# A Helical Minibinder for DSY4013

A lone tryptophan sits on a helix of the UPF0751 protein DSY4013 from Desulfitobacterium hafniense. It marks one end of a site that runs across a hydrophobic strand to a positively charged patch, and this site was the target for variants of a 94-residue minibinder. All structures and binding outcomes described here were computed, and none was measured.

Target sequence: MRIAIVGGQNHNQETYGKLLGKTGRVEIHFYDGIPKKHNKRNLEKLIKDVDLVIVILGACSHASMWDTKKAAKKCHKEVLFSRGIGISSIVKQIAGKLAYTA

Starting binder sequence: SLRSMSGEGLFAYAAAIIDRMLSEGAVSDREANAIYQVAANIFMDHDEVDMALRERGGRSPDLAREADRLFQELLRFVNRLAVDAERLLREANQ

A model of the two together, with the target as the first chain:
Amino acid sequence: MRIAIVGGQNHNQETYGKLLGKTGRVEIHFYDGIPKKHNKRNLEKLIKDVDLVIVILGACSHASMWDTKKAAKKCHKEVLFSRGIGISSIVKQIAGKLAYTA
Amino acid sequence: SLRSMSGEGLFAYAAAIIDRMLSEGAVSDREANAIYQVAANIFMDHDEVDMALRERGGRSPDLAREADRLFQELLRFVNRLAVDAERLLREANQ
């Protein structure tokens, strides 16, 4: 399963990988959620290549959150909003989603 | 009064209620996540319309009506959540 984390920081990839990589079935891609030139095109490309999108509320701009929701709907991808910004909390949400869909 | 809060304030209040219910065992993690998704989606819809209205200086009657409709939906959800949470928290402490 390939997962985009919107509002996630790339320097945390190793920690996510350790916590989720033991499943052997999860690939994490980060989008920092900061509005930049050409962000909509880059976001849509990322979302097209993943199975699930996680939005970390409070860690990305409102515009990025709206753009993510729109792009995911366009690409027919599921969006989940994070209940917290902590990595362990987000990992629990992801793990719970994987167990439910499996 | 919840009616005097912003949409962001209402969402933060809902999130706090959900966190409390989870920490006190009144809801499961799956239930907490499900409630949070509903609150987040209503909030995000309201937030987008409210910002679009602000960008037009508050001068769009259609956007103003939609923003109010979404605010009332969020308010209604949060009021219901607060009532249900009081009951569930009491039950969890028995």
């Amino acid at each position: 399963m390939r997962i985009a984390i919107v509002g996630g920081q790339n320097h945390n990839q190793e920690t996510y990988g350790k916590l989720l990589g033991k499943t052997g079935r999860v690939e994490i891609h980060f989008y920092d959620g900061i509005p930049k030139k050409h962000n909509k095109r880059n976001l849509e490309k990322l979302i097209k290549d993943v199975d699930l999108v996680i939005v970390i509320l409070g860690a990305c701009s409102h515009a990025s959150m709206w753009d993510t929701k729109k792009a995911a709907k366009k690409c027919h991808k599921e969006v989940l909003f994070s209940r917290g910004i902590g990595i362990s909390s987000i990992v629990k949400q992801i793990a719970g989603k994987l167990a439910y869909t499996a | 009064s919840l009616r005097s809060m912003s949409g962001e304030g209402l969402f933060a209040y809902a999130a706090a209620i959900i966190d409390r219910m989870l920490s006190e065992g009144a809801v499961s993690d799956r239930e907490a996540n499900a409630i949070y998704q509903v609150a987040a989606n209503i909030f995000m819809d309201h937030d987008e319309v409210d910002m679009a209205l602000r960008e037009r200086g508050g001068r769009s009657p259609d956007l103003a009506r939609e923003a109010d409709r979404l605010f009332q939906e969020l308010l209604r959800f949060v009021n219901r959540l607060a009532v249900d949470a009081e009951r569930l928290l009491r039950e969890a402490n028995q």

Each candidate was made from, and compared with, the best design so far, called the template.

## The central strand

The first candidate carried tyrosine in place of Gln37 and tryptophan in place of Met44, and predicted binding fell steeply. In the template's second helix, Gln37 hydrogen-bonded to the backbone of target Phe81, while Met44 lay against target Met65, Trp66 and Phe81. The mutant could not be placed reliably. Crowding was a plausible cause, but neither mutation could be blamed individually.

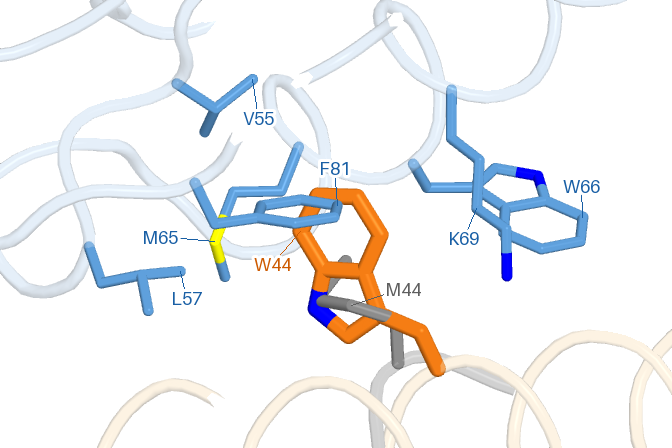
Tryptophan (orange) in place of binder Met44 (gray), with target residues including Met65, Trp66 and Phe81 in blue. Only one of the repeated predictions is pictured each time, with dashes for its possible hydrogen bonds; some don't hold up in repeat predictions, and the text doesn't count them.

Relative to the template, tryptophan in place of Tyr36 was predicted to disfavor complex formation. The tyrosine rested on target Leu57, Phe81, Ser82 and Arg83 and hydrogen-bonded to the Ser82 backbone. Tryptophan kept most of this but exchanged packing on Phe81 for a backbone hydrogen bond, suggesting that the larger ring fitted less well.

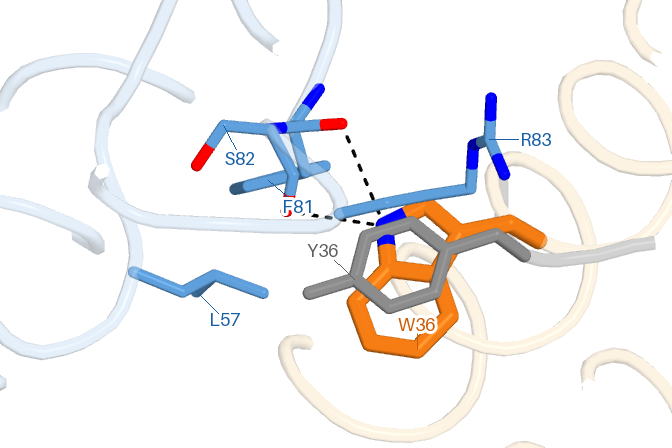
Tryptophan in place of binder Tyr36, beside target Leu57, Phe81, Ser82 and Arg83.

Owing to histidine in place of Ala40, the modelled complex weakened greatly. The alanine's methyl group sat directly against target Phe81, and the mutant had no dependable bound arrangement. There was probably too little room for a polar ring.

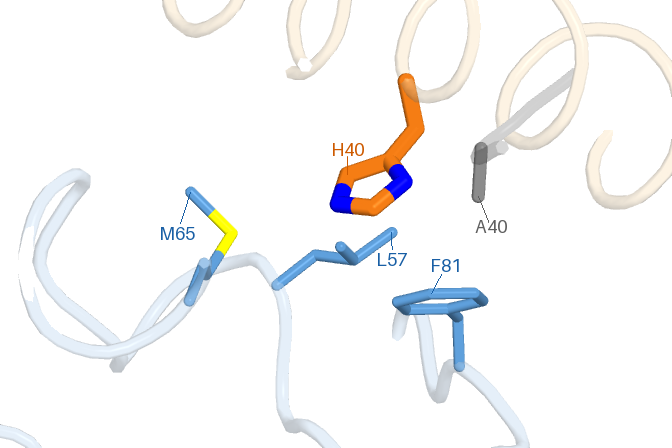
Histidine in place of binder Ala40, near target Leu57, Met65 and Phe81.

## The basic patch and the tryptophan helix

With glutamate in place of Leu22, binding was predicted to go up. The leucine, on the binder's first helix, only grazed target Arg83, whereas glutamate formed salt bridges with both Arg83 and Lys92. A polar partner apparently suited these basic residues better than a hydrocarbon did. This candidate became the template.

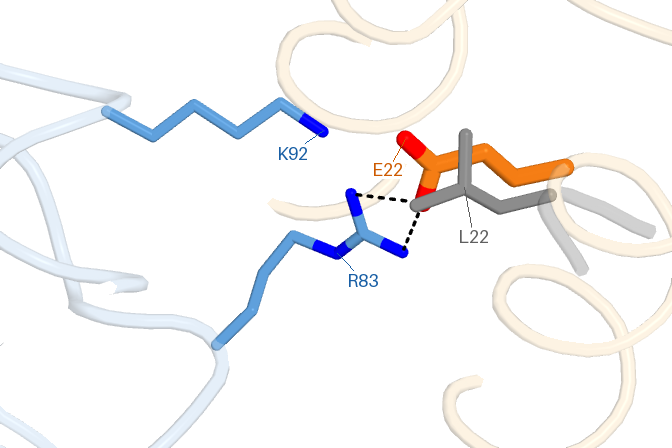
Glutamate in place of binder Leu22, with target Arg83 and Lys92.

For tyrosine in place of Phe43, the direction of predicted binding was slightly upward. The phenylalanine, on the second helix, had no persistent target contact, while tyrosine brushed target His62. Its hydroxyl may have supplied the extra reach, though so light a contact explained little. The mutation was carried forward.

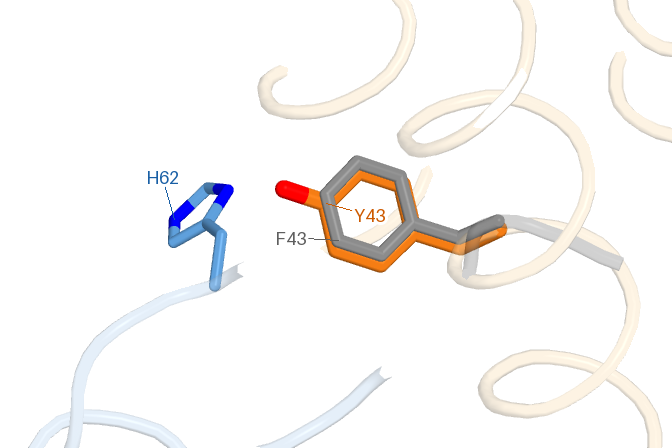
Tyrosine in place of binder Phe43, near target His62.

Compared with this template, glutamate in place of Asp47 seemed to disfavor the modelled complex. Aspartate packed against and hydrogen-bonded to target His62 and Trp66, but glutamate scarcely met either. Since the charge was unchanged, the extra methylene probably put the carboxylate out of position.

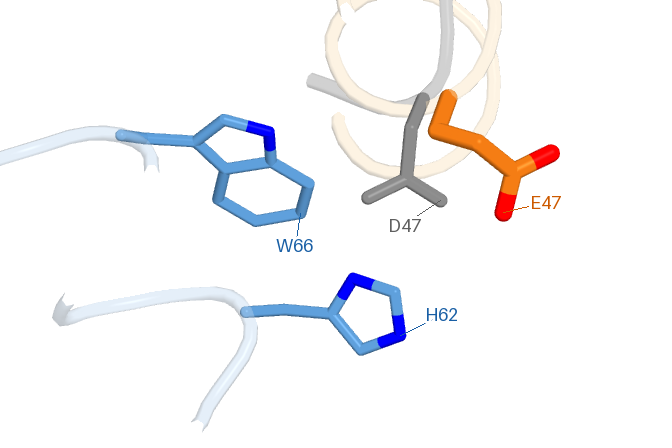
Glutamate in place of binder Asp47, beside target His62 and Trp66.

With valine in place of Met44 and histidine in place of Met51, the predicted complex strengthened. Valine retained target Met65 and Phe81, gave up Trp66 and gained Lys69, while histidine lay on Trp66 as Met51 had. Binder Tyr43 and Asp47 also gained packing against target Met65. The compact valine may have let the helix settle closer, but the contributions of the two mutations were not separated. Both entered the template.

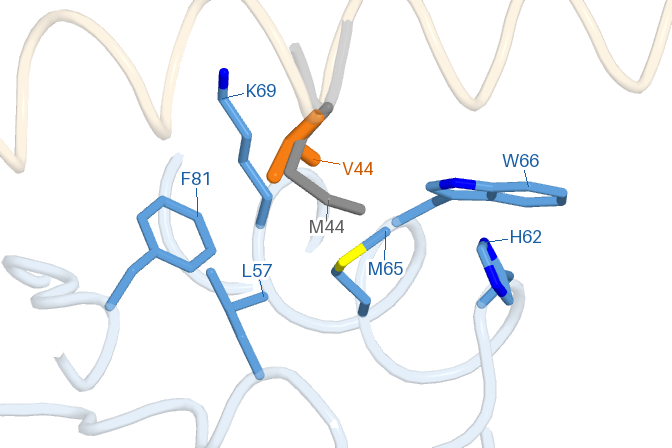
Valine in place of binder Met44, among target Met65, Trp66, Lys69 and Phe81.

## The helix face along the strand

When leucine was put in place of Tyr36 and phenylalanine in place of Gln37, computed binding went far down. The original residues hydrogen-bonded to the target backbone at Ser82 and Phe81, respectively. Neither new side chain could form such a bond, which may explain why no reliable pose emerged.

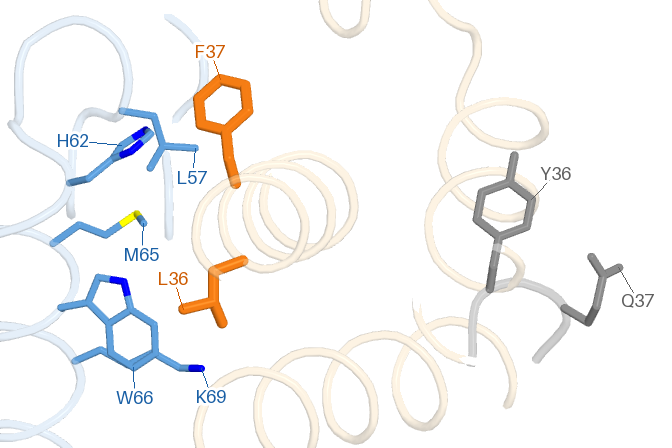
Leucine and phenylalanine in place of binder Tyr36 and Gln37, with the template overlaid on the candidate's pose and target Leu57, His62, Met65, Trp66 and Lys69 drawn.

Leucine in place of Asp29, together with isoleucine in place of Ala40, sent predicted binding sharply downward. Asp29 had formed salt bridges with target Arg83 and Lys92, and Ala40 had fitted against target Phe81. The mutant's position on the target was uncertain, and lost charge pairing, added bulk or both could have been responsible.

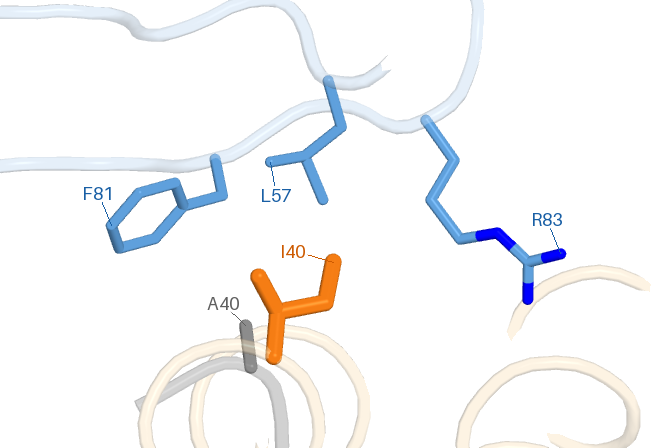
Isoleucine in place of binder Ala40, near target Leu57, Phe81 and Arg83.

Relative to the template, alanine in place of Val38 appeared to leave predicted complex formation unaffected. Neither side chain made lasting contact with the target, consistent with a position outside the interface. The template kept valine.

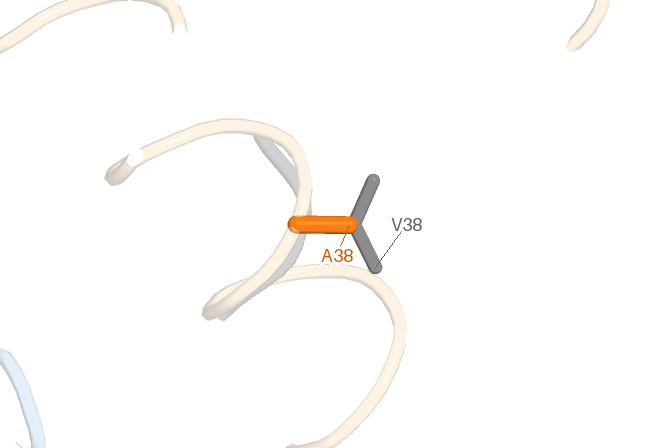
Alanine in place of binder Val38, with no target residue near enough to draw.

Owing to phenylalanine in place of Asn33, the computed complex weakened. Asparagine only skimmed target Arg83 and Gln93, whereas the ring packed on Leu80 and Gln93. Elsewhere, salt bridges from binder Glu22 to target Lys92 and from binder Asp29 to target Arg83 disappeared, as did packing of binder Asp47 on target His62. More local contact thus did not ensure a better interface.

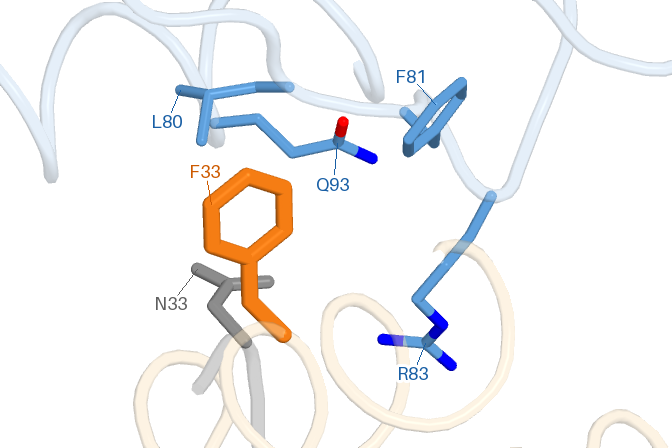
Phenylalanine in place of binder Asn33, among target Leu80, Phe81, Arg83 and Gln93.

## Around the target's lysines and arginine

With glutamate in place of Asp45, binding was expected to go down slightly. The salt bridge to target Lys69 dwindled to a glancing contact, and binder Asn41 exchanged its hydrogen bonds to that lysine for packing. The longer acid seemed to disturb a small polar network.

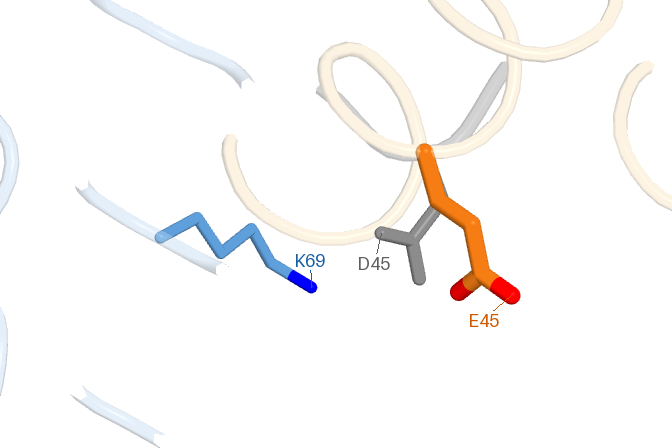
Glutamate in place of binder Asp45, beside target Lys69.

For tyrosine in place of Glu22, predicted binding showed no clear movement. A hydrogen bond to target Lys92 replaced the salt bridges to Arg83 and Lys92, while binder Asn33, Tyr36 and Gln37 gained packing that may have compensated. A polar group here apparently did not need to be charged. Glutamate stayed in the template.

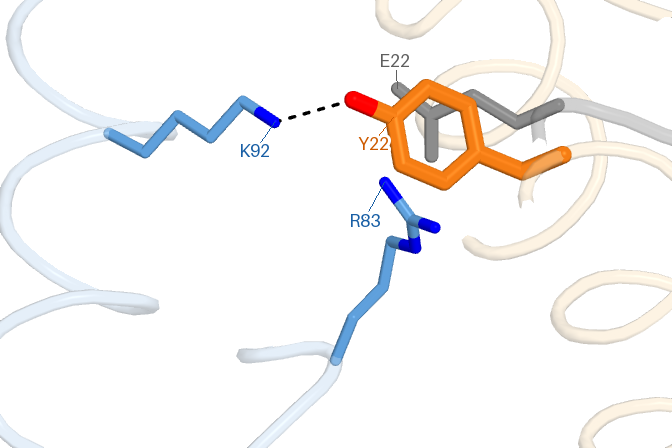
Tyrosine in place of binder Glu22, with target Arg83 and Lys92.

Against the template, aspartate in place of Asn33 with tyrosine in place of Asn41 was predicted to disfavor complex formation strongly. Asn33 had touched the target only lightly, but Asn41 had hydrogen-bonded to target Lys69 and packed on Phe81. No trustworthy pose was obtained for the new side chains.

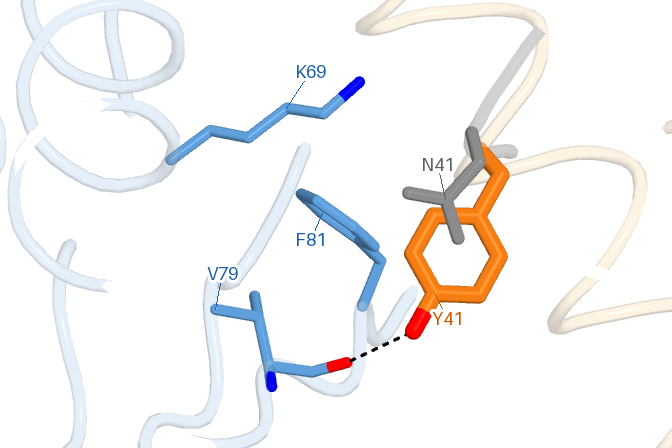
Tyrosine in place of binder Asn41, near target Lys69, Val79 and Phe81.

With aspartate in place of Asn33 alone, the modelled complex held about as before, and the template was retained. Aspartate turned a faint contact with target Gln93 into a hydrogen bond. This tolerance pointed to the bulky Tyr41 as the likelier problem in the preceding pair. The candidate also lost the same salt bridges as the Phe33 variant, so those losses alone could not explain that earlier decline.

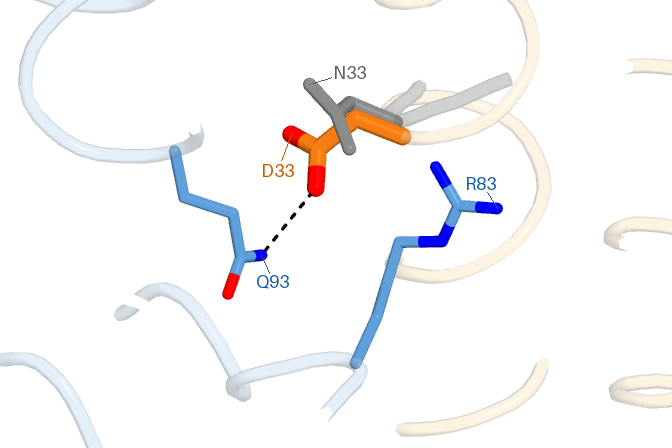
Aspartate in place of binder Asn33, beside target Arg83 and Gln93.

When glutamate was put in place of Tyr36, predicted binding went down steeply. Glutamate formed a salt bridge with target Arg83, but the ring's packing and its hydrogen bond to the target Ser82 backbone were gone. The binder shifted, its Phe11 leaving target Leu57 and its Asp19 and Glu22 losing their bridges to Arg83. The aromatic ring had probably helped hold the whole binder in register.

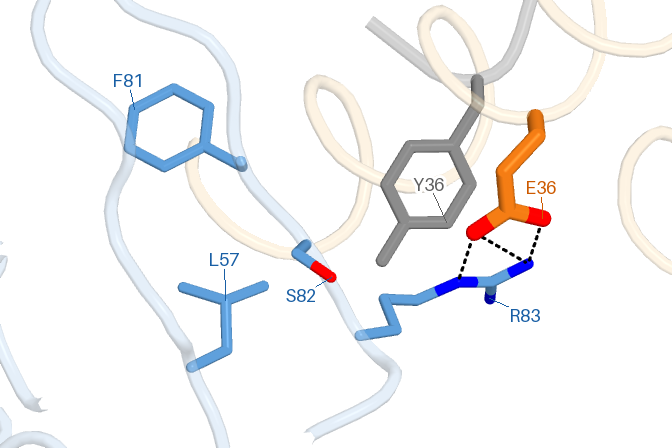
Glutamate in place of binder Tyr36, among target Leu57, Phe81, Ser82 and Arg83.

## The whole interface

The best design carried glutamate in place of Leu22, tyrosine in place of Phe43, valine in place of Met44 and histidine in place of Met51. It was predicted to bind far better than the starting binder, and its interface was modelled with confidence.

Final binder sequence: SLRSMSGEGLFAYAAAIIDRMESEGAVSDREANAIYQVAANIYVDHDEVDHALRERGGRSPDLAREADRLFQELLRFVNRLAVDAERLLREANQ

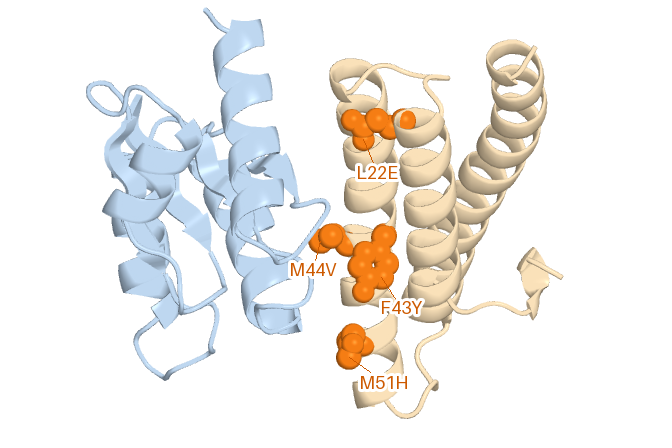
The final complex, with the target pale blue, the binder pale orange and the side chains that differ from the start as orange spheres.

The predictions favored a binder helix fitted closely across target Phe81. At its center they preferred tyrosine at position 36 and glutamine at 37, both bonding to the target backbone, with a small alanine at 40 and a compact, polar asparagine at 41. The evidence for 37 and 41 came only from paired mutations.

Along the target's tryptophan helix, they favored valine at binder position 44 together with histidine at 51, a short aspartate at 47 and, more mildly, aspartate at 45 and tyrosine at 43. Facing target Arg83 and Lys92, glutamate or tyrosine served at binder position 22, with acids at 19 and 29 supplying further salt bridges in the best model.

The changes to avoid, by these predictions, were bulky residues around target Phe81, phenylalanine at binder position 33, longer acids where aspartate already reached its partner, and loss of the tyrosine at 36, even in exchange for a salt bridge.